# Substitutions in a minibinder against a PC4 domain protein

The target is a transcriptional coactivator p15 (PC4) C-terminal domain-containing protein from Planctomycetota.

Target sequence: MTTNPSTTNSSNQPVSEVRDGAIKIAIFRNEPKQEGDRPRYSGKLTRSYRDASGDWHDTEYLSGTEFLRAARLMEKAYDAEIEQRAADKDAGPEPSV

Starting binder: MSEEEVERFGEALSRLSPRRGKIFMSLPPENRNGMALALQVVVFLRNGVSPEKLRKMADKMPPKNGALFRKFVKAAEEEQ

Co-folded model of the target and the binder:
Amino acid sequence: MTTNPSTTNSSNQPVSEVRDGAIKIAIFRNEPKQEGDRPRYSGKLTRSYRDASGDWHDTEYLSGTEFLRAARLMEKAYDAEIEQRAADKDAGPEPSV
Amino acid sequence: MSEEEVERFGEALSRLSPRRGKIFMSLPPENRNGMALALQVVVFLRNGVSPEKLRKMADKMPPKNGALFRKFVKAAEEEQ
């Protein structure tokens, strides 16, 4: 174990996820084109469902009240990002407190 | 909303919040109108606008948009 799990932040796997039941927003980190550039983040909103065989699938289509739940989830994802950035800025020196 | 209006909403959202804008633009185009209206309802409610005021806003919208906006206001009240 020569490195911390920071290597899990590949562009092929989400670096964070928020969800409301079957609806989720996955946040992906896209690697910078040049060293020194800031990474770019993207998000994908999907709804999971189980087919008749019991297999899980994702869809980007929403209907009915799913739009409202997804909109709330977008707001939660935004709030979580703001909190994360504030925490990073204030990354506490002392966990004992 | 027309396709053009939805695209402009997505661009404006992206200017204010690039991540929310990218998420919005990841939706199928036919879902974006409903999402835009739902987002507006959720954001207004978060900012303290009453459901009664939202219904008055819906009355000033084109009929299809107003009806959908009103349905989202009702659903939000029932889920709270």

All structures and binding outcomes here are computed, and none has been checked by experiment.

## Leu39 to His, Arg46 to Thr

The binder's Leu39 rests against target Ala71 and Met74, while its Arg46 forms salt bridges with target Glu75 and Asp79. How would binding shift with histidine and threonine here?

Prediction: It would likely weaken sharply. No reliable bound structure emerges. Putting a polar ring on a greasy patch and removing a paired charge could both contribute.

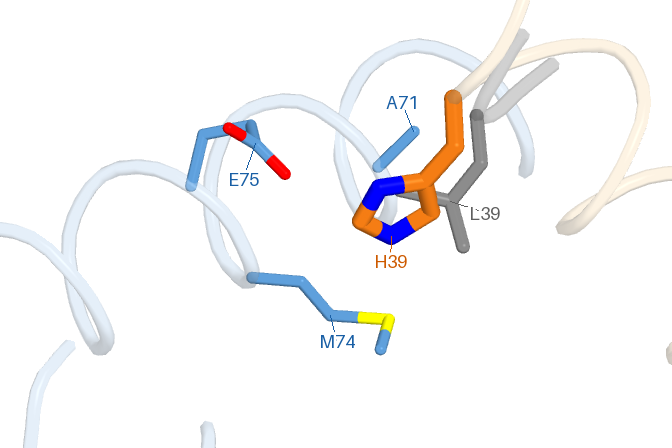
Leu39 to His, laid onto the earlier pose near Ala71, Met74 and Glu75, with the old side chain gray, the new one orange and target residues blue. Here and below, any dashes link polar atoms that lie close in one sampled model; the discussion ignores those that don't recur across predictions.

## Arg19 to Lys, Glu30 to Leu

Binder Arg19 lies against target Tyr41 and pairs with Glu81, while binder Glu30 grazes target Tyr61. Is this mutant a poorer binder than the incumbent, still the starting design?

Prediction: Yes, a poorer binder. Its placement is uncertain. Lysine retains the positive charge, so charge at position 19 is apparently not enough to hold this mutant in place.

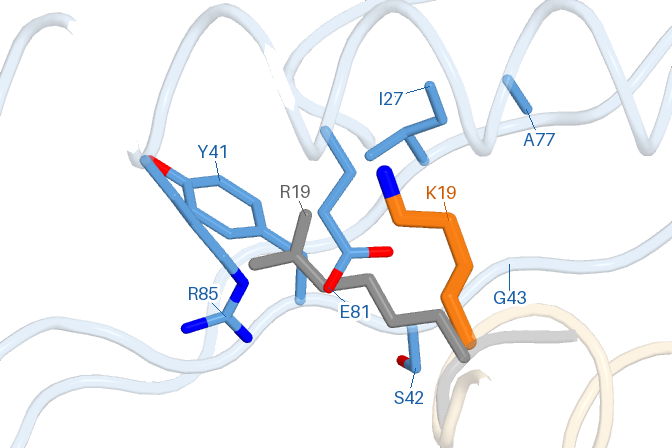
Arg19 to Lys, with target residues including Ile27, Tyr41 and Glu81.

## Gly34 to Ser, Ala76 to Val

Binder Gly34 only brushes target Phe67, and binder Ala76 meets target Leu68. What would you anticipate from enlarging both?

Prediction: An improvement. Ser34 now sits against Phe67, while Val76 and binder Ala38 both contact Leu68. The extra bulk probably fills space around these exposed hydrophobic residues, though neither substitution can be credited alone. Both carry forward.

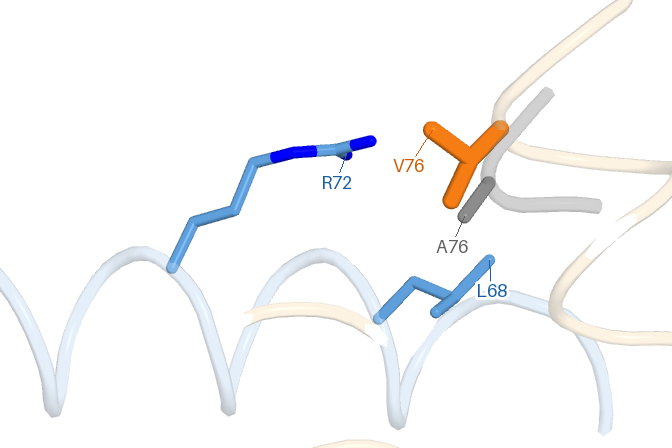
Ala76 to Val beside target Leu68 and Arg72.

## Met35 to Leu, Arg46 to Val

Binder Met35 spans target Phe67, Ala70, Ala71 and Met74, and binder Arg46 pairs with target Glu75 and Asp79. Is binding lost with these substitutions?

Prediction: Yes, binding declines steeply. The mutant has no dependable docked position. Branched leucine may not follow methionine's flexible path, and valine cannot form salt bridges.

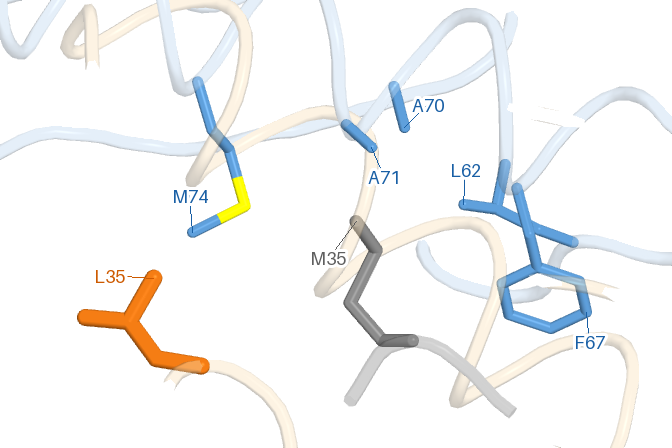
Met35 to Leu, laid onto the earlier pose near target Phe67, Ala70, Ala71 and Met74.

## Leu16 to Arg, Asn31 to Phe

Binder Leu16 makes a backbone hydrogen bond to target Arg85. Binder Asn31 contacts target Tyr61 and Phe67 and hydrogen-bonds to the Leu62 backbone. Does binding rise when both change?

Prediction: No, it stays about flat. Arg16 merely skims target Tyr78 and Arg85. Phe31 keeps both aromatic neighbors, perhaps making up for the lost hydrogen bond with nonpolar contact. The incumbent stays.

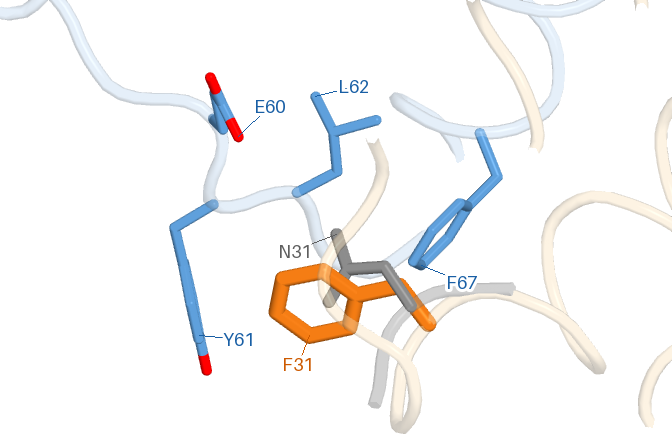
Asn31 to Phe among target Glu60, Tyr61, Leu62 and Phe67.

## Pro18 to Lys, Phe72 to Glu

Binder Pro18 is at the fringe of target Glu81 and Arg85, while binder Phe72 covers target Phe67 and Leu68. Lysine and glutamate here: good idea or bad idea?

Prediction: Bad idea; binding drops heavily. No convincing complex forms. A carboxylate against a hydrophobic patch is the likelier culprit, although losing proline may also matter.

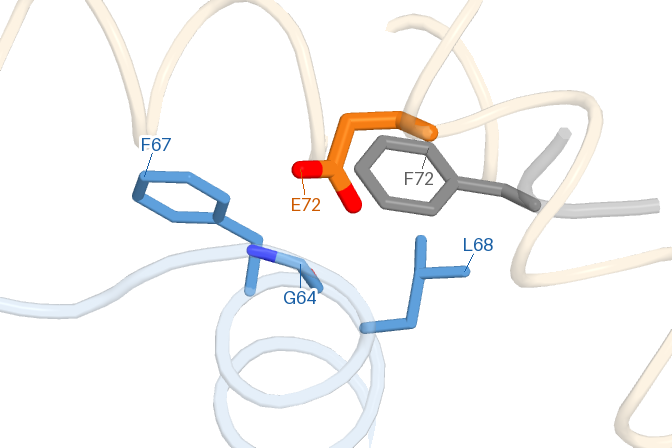
Phe72 to Glu near target Gly64, Phe67 and Leu68.

## Leu39 to Ala

The incumbent's Leu39 contacts target Ala71, Met74 and Glu75. How would binding shift if this side chain alone were trimmed?

Prediction: It would likely weaken greatly. The binder no longer docks with any certainty. Alanine suits a helix, so the probable cause is the gap left in the hydrophobic packing.

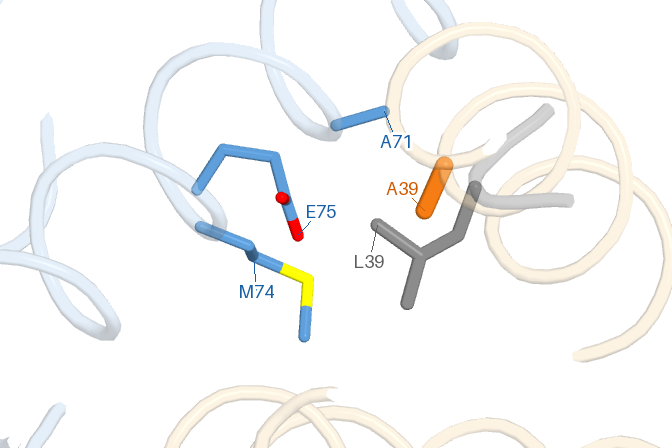
Leu39 to Ala, laid onto the earlier pose beside target Ala71, Met74 and Glu75.

## Ile23 to Asp, Met35 to Leu

Binder Ile23 nestles among target Ile25, Gly43, Leu45 and Met74, and binder Met35 lies along the target helix from Phe67 to Met74. Is this mutant a poorer binder than the incumbent?

Prediction: Yes, a much poorer one. Its bound position is unresolved. Burying aspartate in a nonpolar pocket is probably costly. Leu35 has again appeared only alongside another substitution, so its own effect remains unknown.

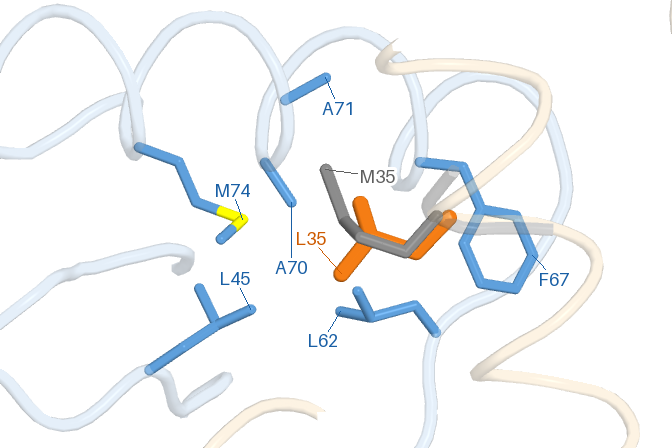
Met35 to Leu, with target residues including Leu45, Phe67 and Met74.

## Arg19 to Leu

In the incumbent, Arg19 touches target Ile27, Ala77 and Glu81 and makes a backbone hydrogen bond to Glu81. What would you anticipate from leucine?

Prediction: A large improvement. Leu19 keeps those interactions and adds target Tyr41 and Ser42. Despite the nearby glutamate, this site appears to be a largely hydrophobic pocket that suits leucine better than a long, charged side chain. Leu19 joins the incumbent.

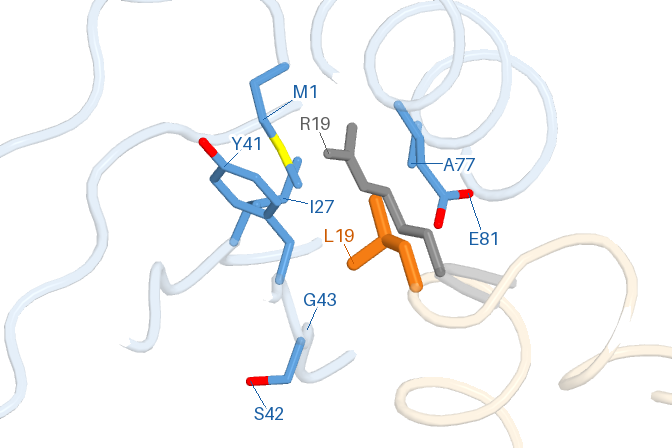
Arg19 to Leu, with target residues including Ile27, Tyr41, Ser42, Ala77 and Glu81.

## Leu13 to Trp, Glu79 to Asp

Binder Leu13 just reaches target Met74, and binder Glu79 forms a salt bridge with target Arg72. Is binding lost with tryptophan and aspartate?

Prediction: Yes, binding declines sharply. Asp79 keeps the bridge, and Trp13 only grazes target Met74 and Glu75. However, binder Ser17, Pro18 and Leu19 lose their contacts with target Glu81, Arg85 and Ile27, respectively. The bulky tryptophan may be displacing that stretch.

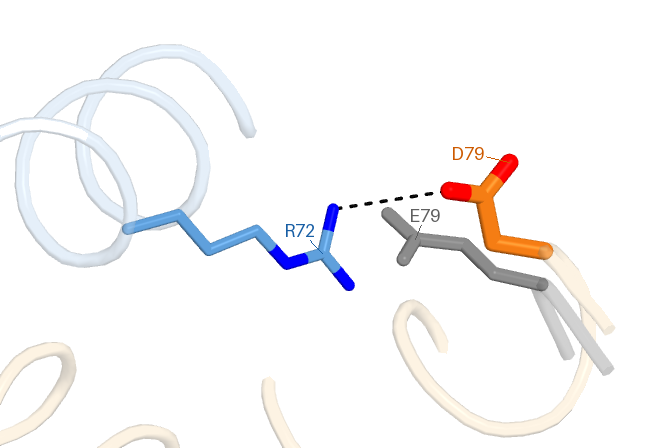
Glu79 to Asp beside target Arg72.

## Leu13 to Val, Pro28 to Met

Binder Leu13 makes slight contact with target Met74, while binder Pro28, in a loop, leans on target Glu60 and Tyr61. Does binding rise with this pair?

Prediction: No, it falls a long way. No trustworthy pose remains. Methionine may loosen a loop that proline held rigid, and valine may disturb the binder's first helix.

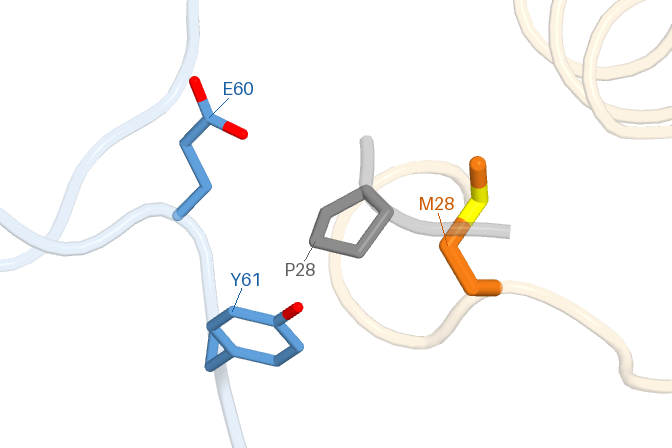
Pro28 to Met, laid onto the earlier pose near target Glu60 and Tyr61.

## Leu13 to Met, Glu79 to Gly

The binder's Leu13 sits at the edge of target Met74, and its Glu79 pairs with target Arg72. Methionine and glycine: good idea or bad idea?

Prediction: Neither, really. Binding holds steady. Met13 touches as lightly as leucine did. The salt bridge disappears, but binder Gln80 gains a backbone hydrogen bond to Arg72. The bridge therefore looks dispensable, which casts more suspicion on Trp13 than on Asp79 in the earlier mutant. Neither substitution is kept.

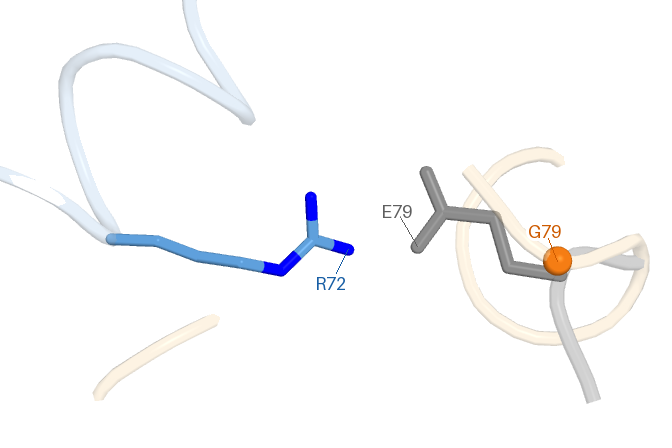
Glu79 to Gly beside target Arg72.

## Leu16 to Arg

Binder Leu16 now only skims target Tyr78 and Arg85. How would binding shift with arginine as the sole substitution?

Prediction: It would probably not shift. Arg16 brushes Tyr78 and nothing more, suggesting a peripheral position with little to gain or lose. The incumbent is unchanged.

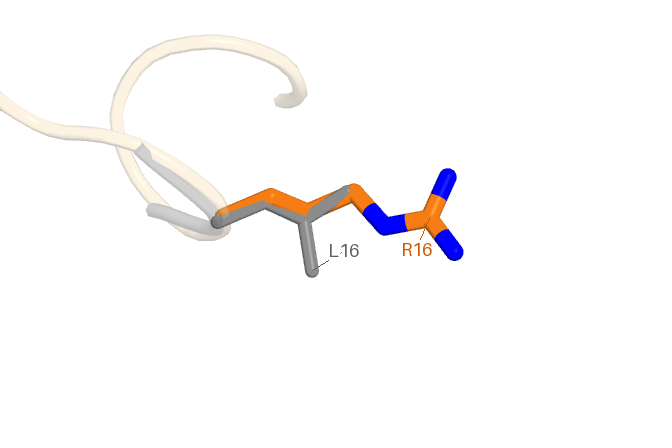
Leu16 to Arg, with no target residue close enough to be drawn.

## Ala38 to Ile, Leu39 to Tyr

Binder Ala38 lies against target Phe67 and Leu68, and binder Leu39 against target Ala71, Met74 and Glu75. Is the bulkier mutant a poorer binder than the incumbent?

Prediction: Yes, a far poorer binder. Ile38 adds contact with Ala71, and Tyr39 hydrogen-bonds to Glu75. Farther along the helix, though, binder Val42, Val43 and Arg46 lose their hold on target Arg72, Glu75 and Asp79, respectively. The larger side chains probably wedge the helices apart.

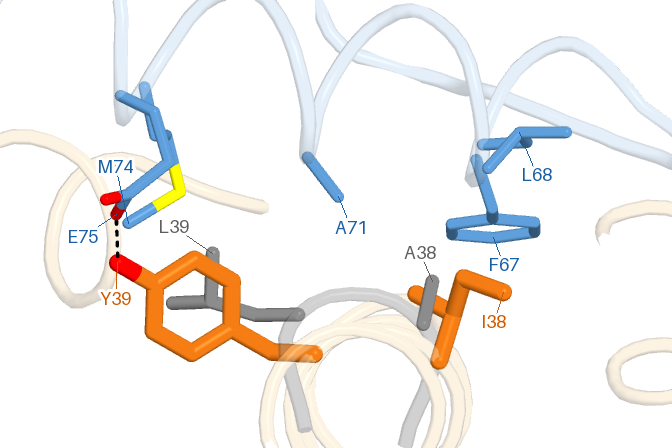
Ala38 to Ile and Leu39 to Tyr against target Phe67, Leu68, Ala71, Met74 and Glu75.

## Leu27 to Arg, Val42 to Met

Binder Leu27 lightly touches target Glu60, and binder Val42 fits against target Ala71 and Arg72. What would you anticipate from longer side chains?

Prediction: A steep decline. Arg27 hydrogen-bonds to the target backbone at Leu45 and Glu60, but Met42 hardly reaches Ala71. Binder Val43 leaves target Glu75, and binder Arg46 loses its bridge to target Asp79. New hydrogen bonds apparently cannot offset looser helix packing.

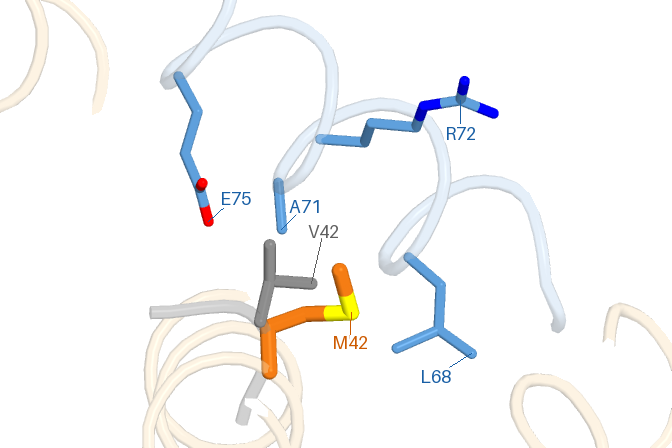
Val42 to Met near target Leu68, Ala71, Arg72 and Glu75.

## Asn31 to Val, Asn65 to Asp

Binder Asn31 contacts target Tyr61 and Phe67, while binder Asn65 has no lasting contact with the target. Is binding lost with valine and aspartate?

Prediction: No, it is gained. Val31 keeps both aromatic neighbors, Asp65 stays off the interface, and binder Leu27 settles against target Leu45. A compact nonpolar residue may fit position 31 better than asparagine or phenylalanine, but an indirect effect of Asp65 is possible. Both carry forward.

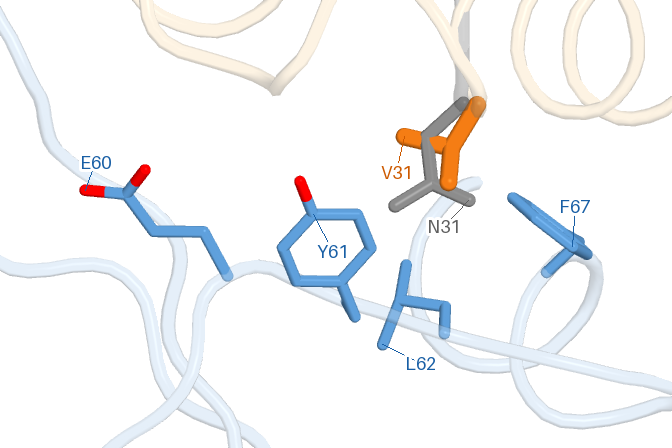
Asn31 to Val among target Glu60, Tyr61, Leu62 and Phe67.

## Pro18 to His, Glu30 to Phe

Binder Pro18 grazes target Glu81 and Arg85, and binder Glu30 now hydrogen-bonds to target Tyr61. Does binding rise with aromatic rings at both positions?

Prediction: No, it falls sharply. His18 meets target Tyr78, but Phe30 finds no stable partner. Binder Ser17, Lys22 and Val31 lose contact with target Glu81, Ser42 and Tyr61, respectively. Pro18 and Glu30 may each help position their neighbors.

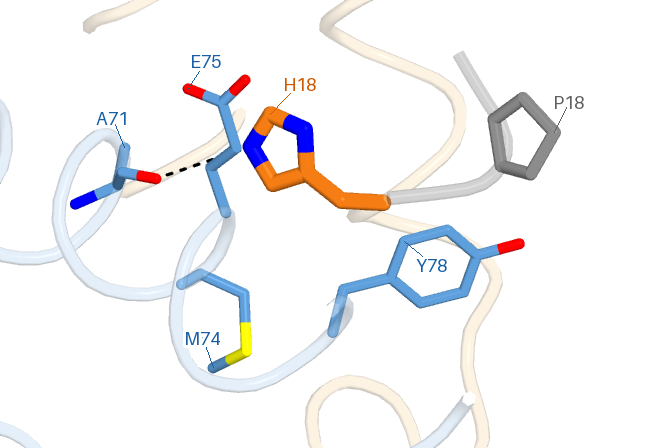
Pro18 to His, with the old binder laid onto the new pose, shown with target Ala71, Met74, Glu75 and Tyr78.

## What the target wants from a binder

The best design combines Arg19 to Leu, Asn31 to Val, Gly34 to Ser, Asn65 to Asp and Ala76 to Val. It is predicted to bind far better than the starting design, with a confidently modelled interface.

Final binder: MSEEEVERFGEALSRLSPLRGKIFMSLPPEVRNSMALALQVVVFLRNGVSPEKLRKMADKMPPKDGALFRKFVKAVEEEQ

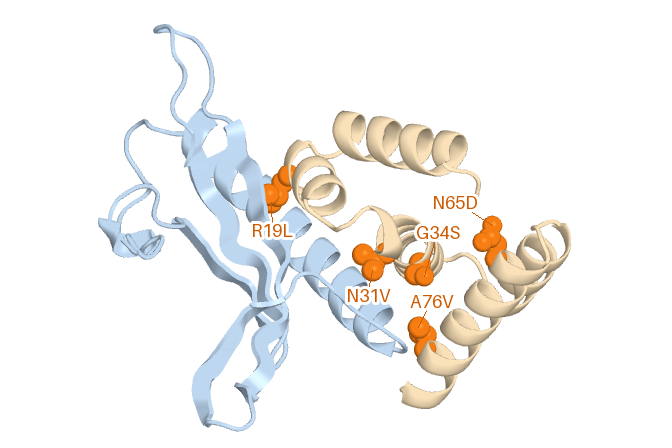
The final complex, with the target pale blue, the binder pale orange and side chains that differ from the start as orange spheres.

The predictions favor closely fitted hydrophobic side chains. The clearest evidence is for binder Leu19, in the pocket lined by target Ile27, Tyr41 and Ala77, and binder Leu39, against target Ala71 and Met74. Binder Ile23, Met35 and Phe72 also look worth keeping, though they were only changed in pairs. Around target Phe67 and Leu68, the models favor modest side chains such as the binder's Val31, Ser34, Ala38 and Val76.

At the rim, they favor retaining binder Arg46 opposite target Glu75 and Asp79, along with binder Glu30 and the prolines at 18 and 28, again on evidence from paired substitutions. Binder positions 16 and 79 appear more forgiving.

The predictions argue against charges on the nonpolar patches, shrinking Leu39, and extra bulk at binder positions 13, 38, 39 and 42. A new contact seems to help only if the surrounding ones stay in place.